# Mutating a minibinder against a putative metal-dependent hydrolase

The target is a putative metal-dependent hydrolase from a Saprospiraceae bacterium, or possibly one domain of it.

Target sequence: MSDKKIQIENLRFPVGRFAPKDHYSEASRKADIASLESLPGQLNEILSKLSTKQIDTPYREGGWTVRQLIHHIADSHMNSFIRFKLALTENNPVIKPYKQDDWVQMKESMEMPYEVSLKIIEGVHARLVKTIKDMSAEDFNRTLRHPEWKRDLTLDLMLALYGWHSRHHFAHITSLVEREG

Starting binder sequence: MSEIEKLENLTFDERNDFLYEFQKRKGRLVLPFDYNGFSAAVQEALPDVSEDEAYDVFEKLYDKFERRFFQ

Co-folded model of the target and the binder:
Amino acid sequence: MSDKKIQIENLRFPVGRFAPKDHYSEASRKADIASLESLPGQLNEILSKLSTKQIDTPYREGGWTVRQLIHHIADSHMNSFIRFKLALTENNPVIKPYKQDDWVQMKESMEMPYEVSLKIIEGVHARLVKTIKDMSAEDFNRTLRHPEWKRDLTLDLMLALYGWHSRHHFAHITSLVEREG
Amino acid sequence: MSEIEKLENLTFDERNDFLYEFQKRKGRLVLPFDYNGFSAAVQEALPDVSEDEAYDVFEKLYDKFERRFFQ
Repeated sequence: MSDKKIQIENLRFPVGRFAPKDHYSEASRKADIASLESLPGQLNEILSKLSTKQIDTPYREGGWTVRQLIHHIADSHMNSFIRFKLALTENNPVIKPYKQDDWVQMKESMEMPYEVSLKIIEGVHARLVKTIKDMSAEDFNRTLRHPEWKRDLTLDLMLALYGWHSRHHFAHITSLVEREG
Repeated sequence: MSEIEKLENLTFDERNDFLYEFQKRKGRLVLPFDYNGFSAAVQEALPDVSEDEAYDVFEKLYDKFERRFFQ
């Protein structure tokens, strides 16, 4: 991989790409739960330091603005929370995928203050973390059907995915701050 | 149509099917956003080209739908 490709890779995936596993340890689950718990405070702290100009700056070349990114995190993690509840209350429910690029390009996401989505993230993460902490060992084996991926996903995998996703997008913002410094 | 052209013309659904069939052959989980698994699947599908050329095909294919992986 060329040096330019490595630089682009690091901008896209500042904490590395998500690598799905067949199984996750209890230690791994605790770390991912901690990432979910920490994200709202982390976002509140870093975003309070950004100017309006920085909020409307793409977090990388070809990426969304920070404003769009925060609305995306809210959208994505609302969907994740709903998917957990569906999988915990139904047998292998089919979830509805969404077009995340189309969503962040809606006028609402382009214009709304990011603070509105911070409130959503705070509430959603509090409820999601409580939900996950209340899960039995057997509950982590429950599944949902992702129709576009054509896969059944365990809640174990879902926790790992959204722990990573939280770290991933937070790092997009911290990396932008570090580059602009 | 060459094997490279077939891969490059896959739709998002067809790419998911391609990885599903690879997963079945390997007996382990390979999700559409599994970077290493996807690279391995492309390498297997292009045994007669150089490793570097197959990697370039993989990168082009991966980049085309990256933003849709986490929907």

All structures and binding outcomes here are computed predictions, not measurements.

Design 1. What do the binder loop mutations D34L and F70R do to the starting design? Prediction: they impair binding. Originally, Asp34 rests against target Pro20 and Phe70 against target Trp164. The mutant has no reliable docking position, so its contacts cannot be read and neither mutation can be singled out. The start remains the working design.

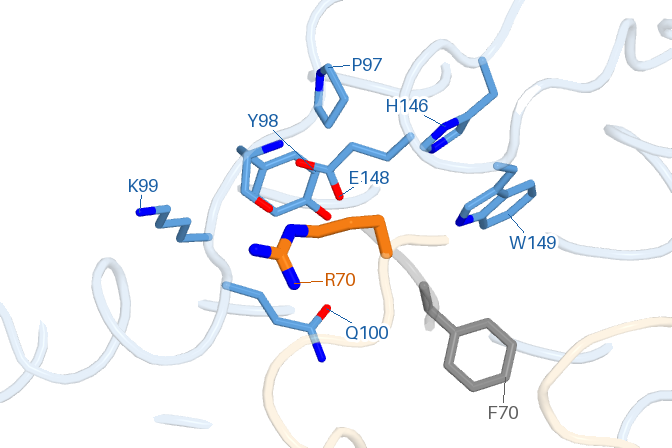
F70R overlaid on the earlier pose near target Tyr98, Gln100 and Trp149, with the old side chain gray, the new one orange and target residues blue. Here and below, any dashes link polar atoms that lie close in one sampled model; the text goes by what most predictions agree on, which may be fewer bonds.

Design 2. How does the binder respond to R28K in a loop and E59R in helix 4? Prediction: affinity is about the same. Either basic residue at binder position 28 only grazes target Asp22, and position 59 makes no consistent contact with either charge. Such loose involvement may explain the tolerance. The working design is unchanged.

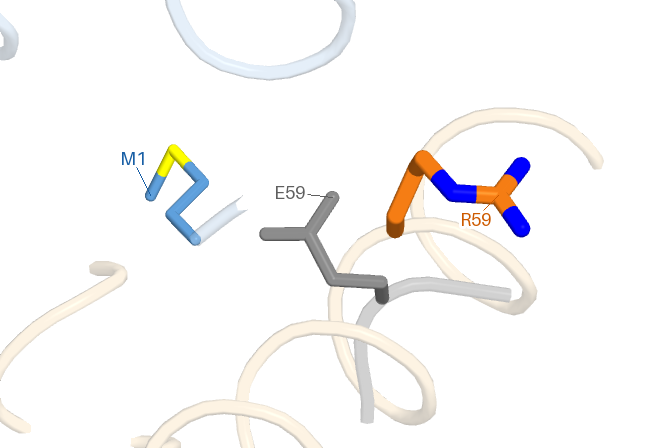
E59R, shown with target Met1.

Design 3. What follows from R67D and F70N in the binder's tail? Prediction: the pair improves binding. Binder Arg67 hydrogen-bonds to the backbone of target Gly62 and lies against Asp101; Asp67 keeps only the latter contact, despite the like charges. Binder position 70 moves from target Trp164 to Gln100, a polar neighbor that may suit asparagine.

Elsewhere, binder Asn16 gains hydrogen bonds to target Trp149 and Arg151, and binder Arg68 forms a salt bridge with target Glu148. These indirect gains may outweigh the unfavorable charge pairing. Both mutations enter the working design.

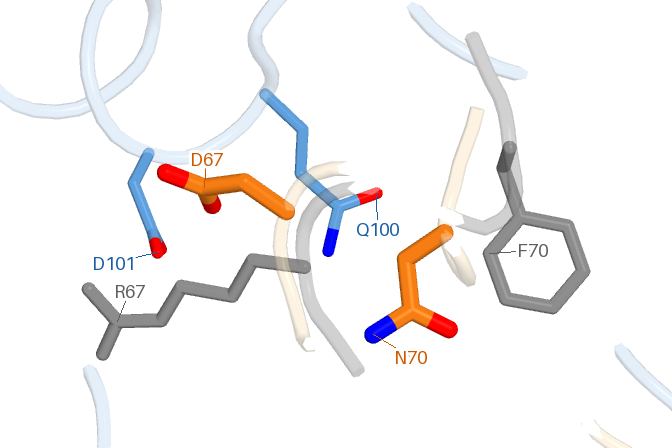
R67D and F70N beside target Gln100 and Asp101, with the old binder overlaid on the new pose.

Design 4. What happens with R28N in a binder loop and F58L in helix 4? Prediction: affinity is far lower, and the binder finds no dependable pose. Binder Arg28 only brushes target Asp22, whereas Phe58 lies against target Arg17. Leucine may be a poor substitute for a flat ring beside arginine, though R28N could also contribute. Neither is kept.

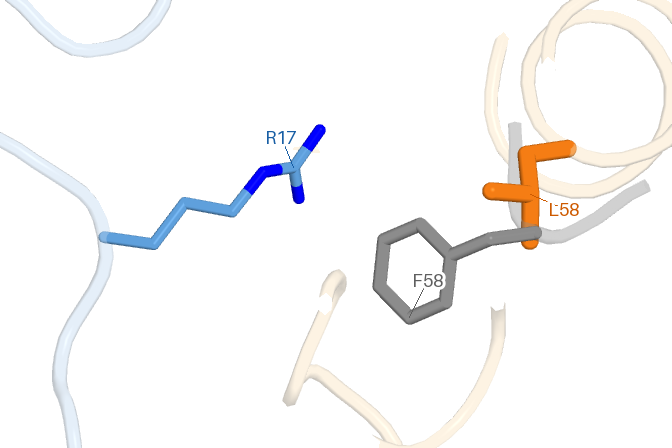
F58L beside target Arg17.

Design 5. How do the binder loop mutations D34I and F69R fare? Prediction: they score far below the working design. Beforehand, binder Asp34 meets target Pro20 and binder Phe69 skims target Trp149; afterward, the placement is too uncertain to interpret. As in design 1, a greasy replacement for Asp34 accompanies a loss, but each time a phenylalanine also becomes arginine. Both mutations are dropped.

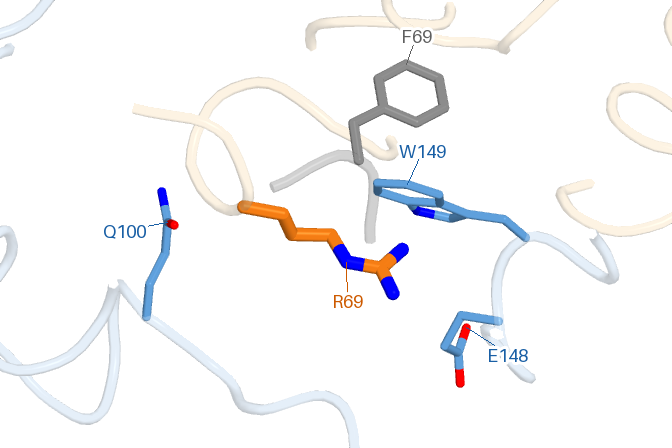
F69R overlaid on the earlier pose, with target Gln100, Glu148 and Trp149.

Design 6. What is the effect of Y20L in binder helix 2 and E59M in helix 4? Prediction: affinity is higher. Binder Tyr20 touches target Arg151, while Leu20 reaches both Lys150 and Arg151, whose long carbon stems can accommodate a nonpolar neighbor.

In the working design, binder Glu59 forms salt bridges with target Arg12 and Arg17 but also approaches target Glu9. Met59 simply lies against Arg12. Relief from repulsion and better packing are both plausible reasons for the gain. The pair is carried forward.

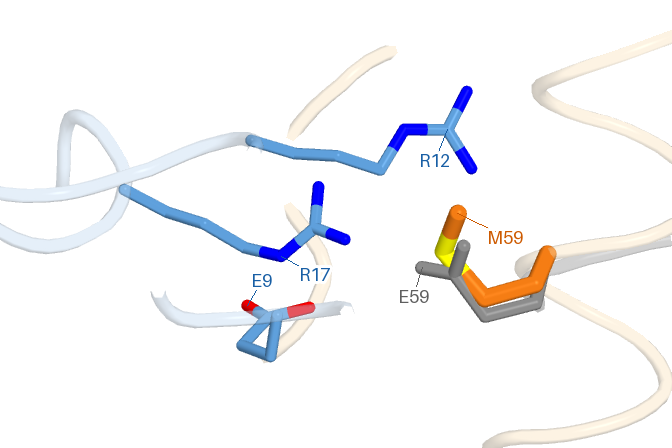
E59M among target Glu9, Arg12 and Arg17.

Design 7. What comes of F12K in binder helix 2 and P32I in a loop? Prediction: binding is severely impaired, with no trustworthy pose. Binder Phe12 has only glancing contact with target Glu148 and Trp149, while Pro32 nestles against Trp149 and Arg151. Proline stacks well on aromatic rings and restrains a loop, so its loss may matter, although F12K confounds the test. The working design stands.

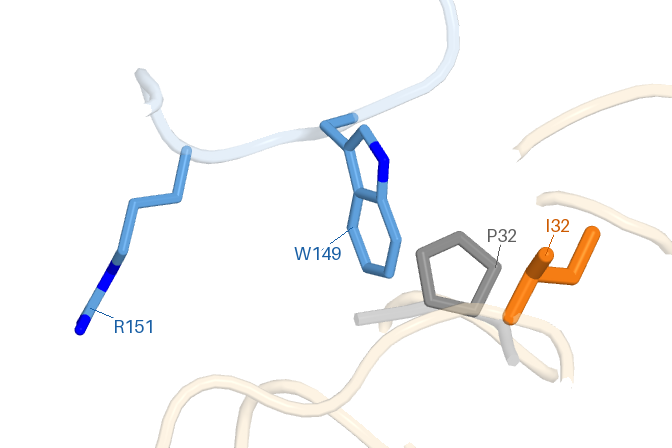
P32I beside target Trp149 and Arg151.

Design 8. How do F12H and L20H, both in binder helix 2, compare with the working design? Prediction: they score far below it. Binder His12 presses more closely on target Glu148 than phenylalanine does, but His20 keeps only target Arg151, giving up Lys150. The binder shifts, losing Asn16's hydrogen bonds to target Trp149 and Arg151 and Asp17's salt bridge to target Lys150. New contacts elsewhere apparently cannot compensate, and neither mutation stays.

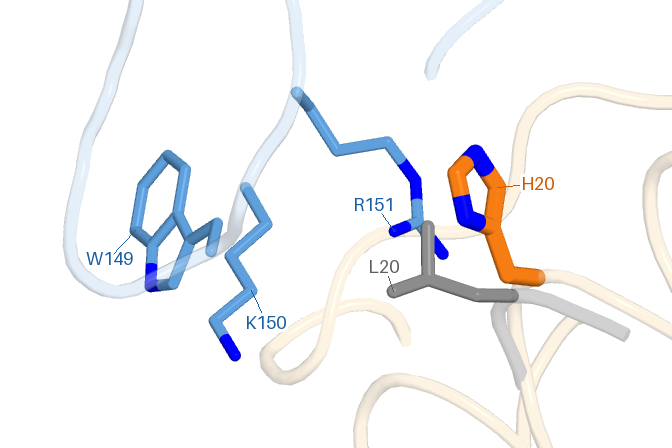
L20H with target Trp149, Lys150 and Arg151.

Design 9. What do V30L in a binder loop and Y62P in helix 4 bring? Prediction: affinity is lower. Binder position 30 retains its backbone hydrogen bond to target Arg151. Tyr62's light contacts with target Arg12, Phe13 and Arg17 disappear with proline. The pose moves, and binder Asp63 loses its salt bridge to target Arg12. Proline may distort the helix, since it lacks a backbone hydrogen-bond donor. Both are discarded.

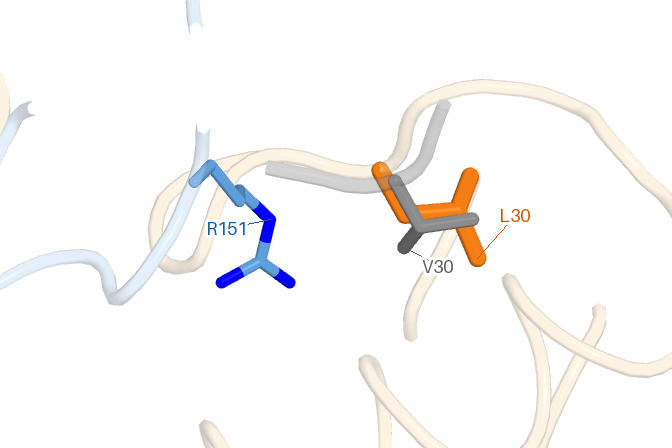
V30L beside target Arg151.

Design 10. What results from F12K in binder helix 2 with Q71H at the binder's C-terminus? Prediction: the pair impairs binding. Binder Lys12 turns a faint contact into a salt bridge with target Glu148. His71 trades glutamine's backbone bond to target Arg83 for hydrogen bonds with Tyr98 and His146. However, binder Asn16 loses its bonds to target Trp149 and Arg151, as in design 8. Phe12 may therefore help position helix 2. The working design is retained.

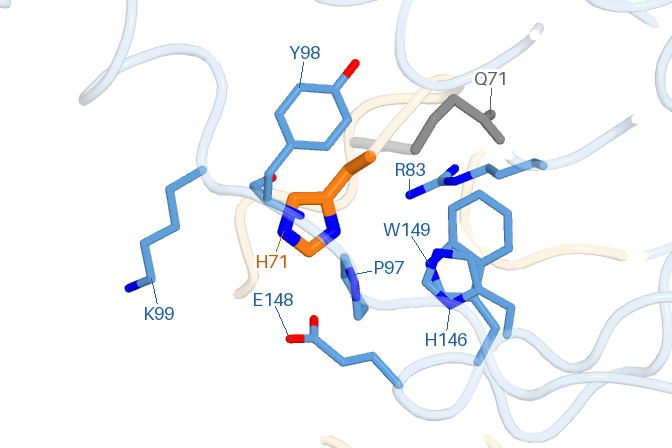
Q71H among target residues including Arg83, Tyr98 and His146.

Design 11. How does the binder take Y35E in helix 3 and Q71E at its C-terminus? Prediction: it scores below the working design. Binder Glu35 sits closer against target Arg17 than tyrosine does. Glu71 replaces glutamine's backbone bond to target Arg83 with a salt bridge and hydrogen-bonds to Ser76, Tyr98, His146 and Tyr162. These seemingly favorable contacts do not explain the decline. Neither mutation is adopted.

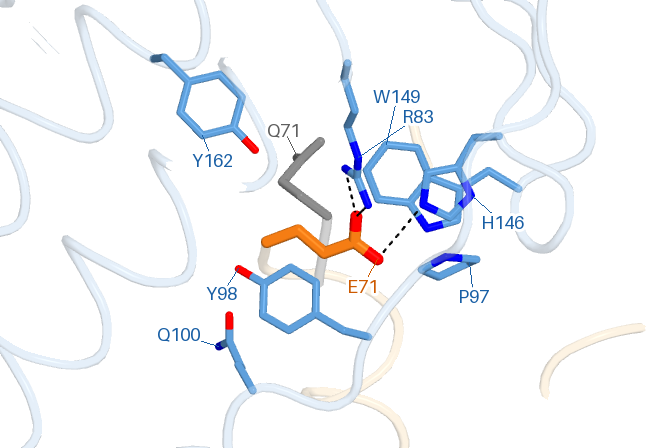
Q71E with target residues including Arg83, Tyr98, His146 and Tyr162.

Design 12. What if M59E in helix 4 and N70F in the tail restore the binder's original residues? Prediction: affinity is lower. Binder Glu59 regains its salt bridges to target Arg12 and Arg17, along with its proximity to Glu9. Binder position 70 leaves target Gln100 for Trp164. This suggests that Met59, Asn70 or both contribute to the earlier gains, and both remain in the working design.

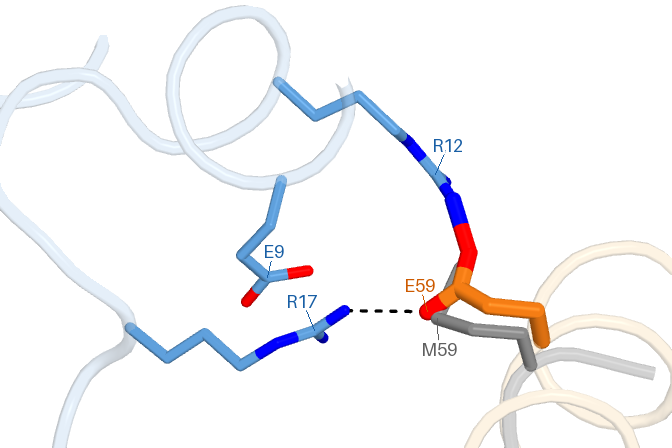
M59E among target Glu9, Arg12 and Arg17.

Design 13. What does Y62E alone do in binder helix 4? Prediction: binding is essentially unchanged. Binder Tyr62 only skirts target Arg12, Phe13 and Arg17, whereas Glu62 forms salt bridges with both arginines. The charges match, but the cost of shedding water may offset the attraction in this setting. The working design keeps tyrosine.

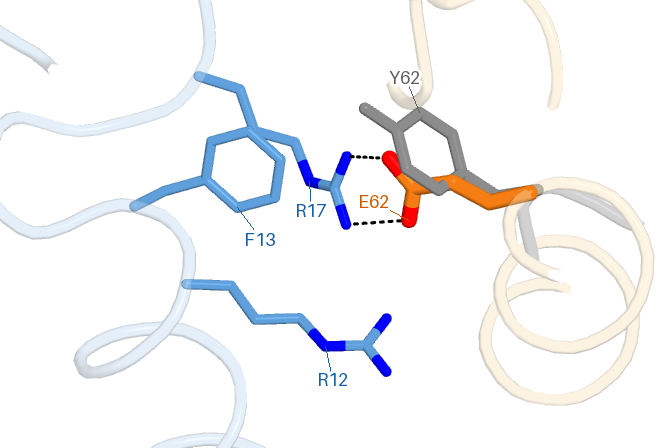
Y62E near target Arg12, Phe13 and Arg17.

Design 14. What follows from L19A in binder helix 2 and D67R in the tail? Prediction: binding is greatly impaired. Binder position 19 hardly reaches target Arg151 with either residue. Arg67 lies against target Asp101 and removes Asp67's like-charge pairing with Asp101 and Asp102. Yet binder Pro32 loses target Arg151, Phe33 loses target Phe18, and Arg68 loses its backbone bond to target Trp149. Either mutation could be unsettling the wider interface, and both are dropped.

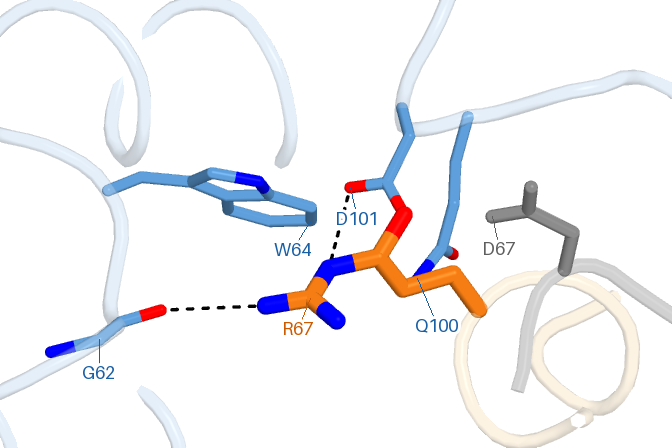
D67R with target Gly62, Trp64, Gln100 and Asp101.

Design 15. How do L29S and L31F affect the binder's central loop? Prediction: affinity is much lower. Binder Leu29 lies on target Leu157 and makes a backbone hydrogen bond to Asp22; serine retains only a faint touch on Asp22. Binder Leu31 contacts target Pro20 and Trp149, while Phe31 keeps Pro20 but exchanges Trp149 for Arg151, Leu153 and Leu157. The leucines' particular fit may matter more than broader contact. Both leucines stay.

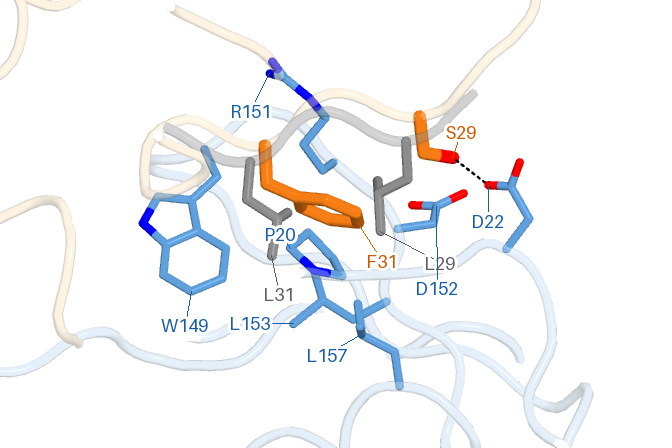
L29S and L31F among target residues including Pro20, Asp22, Trp149 and Leu157.

Design 16. What happens with F33M in that loop and Y35L in binder helix 3? Prediction: the pair scores above the working design. Binder Met33 keeps phenylalanine's contact with target Trp149 but gives up Phe18. Leu35 settles against target Arg17, which tyrosine only grazes. Flexible methionine and compact leucine may fit these target loops better, though their contributions cannot be separated. Both join the working design.

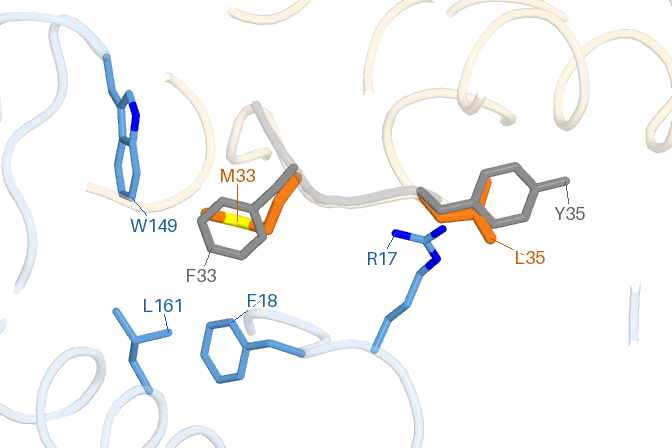
F33M and Y35L with target Arg17, Phe18, Trp149 and Leu161.

Design 17. What does Y62E in binder helix 4 do now that Met33 and Leu35 are present? Prediction: it improves binding. Binder Tyr62, here resting on target Phe13, gives way to a glutamate that forms salt bridges with target Arg12 and Arg17. The same bridges bring no advantage in design 13, so the benefit seems to depend on the surroundings, perhaps on binder Leu35 also meeting Arg17. The mutation is kept.

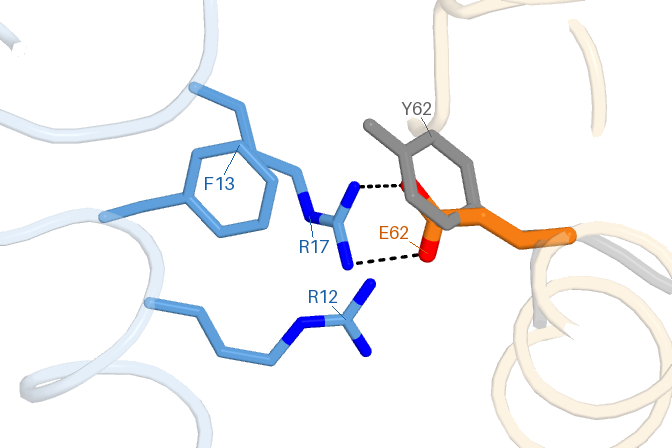
Y62E alongside target Arg12, Phe13 and Arg17.

Design 17 is the best overall, with a confidently modelled interface and a predicted affinity far higher than the start's. It carries Y20L, F33M, Y35L, E59M, Y62E, R67D and F70N.

Final binder sequence: MSEIEKLENLTFDERNDFLLEFQKRKGRLVLPMDLNGFSAAVQEALPDVSEDEAYDVFMKLEDKFEDRFNQ

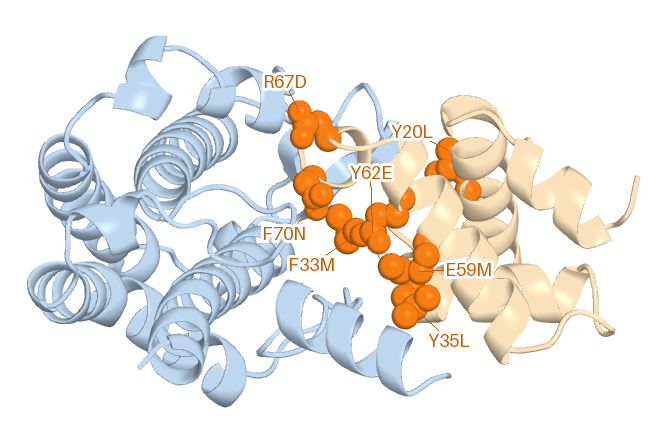
The final complex, with the target pale blue, the binder pale orange and side chains that differ from the start as orange spheres.

The predictions favor a binder that covers target Trp149, Lys150 and Arg151 with both nonpolar and polar contacts. Binder Leu31, Pro32 and Met33 pack around the tryptophan, Leu20 lies along the basic side chains, and Leu29 covers target Leu157. Binder Asn16, Gln23 and the Val30 backbone supply hydrogen bonds, while Asp17 pairs with target Lys150.

Around target Lys5, Arg12 and Arg17, the predictions favor acids at binder positions 56, 62 and 63, with Leu35 and Phe58 against Arg17. Neutral methionine is preferred at binder position 59, where glutamate can approach target Glu9. In the binder's tail, Asp67 and Asn70 are favored together, Arg68 pairs with target Glu148, and Gln71 hydrogen-bonds to target Arg83 and His146.

The predictions argue against proline in binder helix 4 and against replacing Phe12, Leu29, Leu31, Pro32, Asp34, Phe58 or Phe69, although all these warnings come from paired mutations. They also give no automatic reward for a new salt bridge, whose value appears to depend on its neighbors and on preserving the contacts around target Trp149 and Arg151.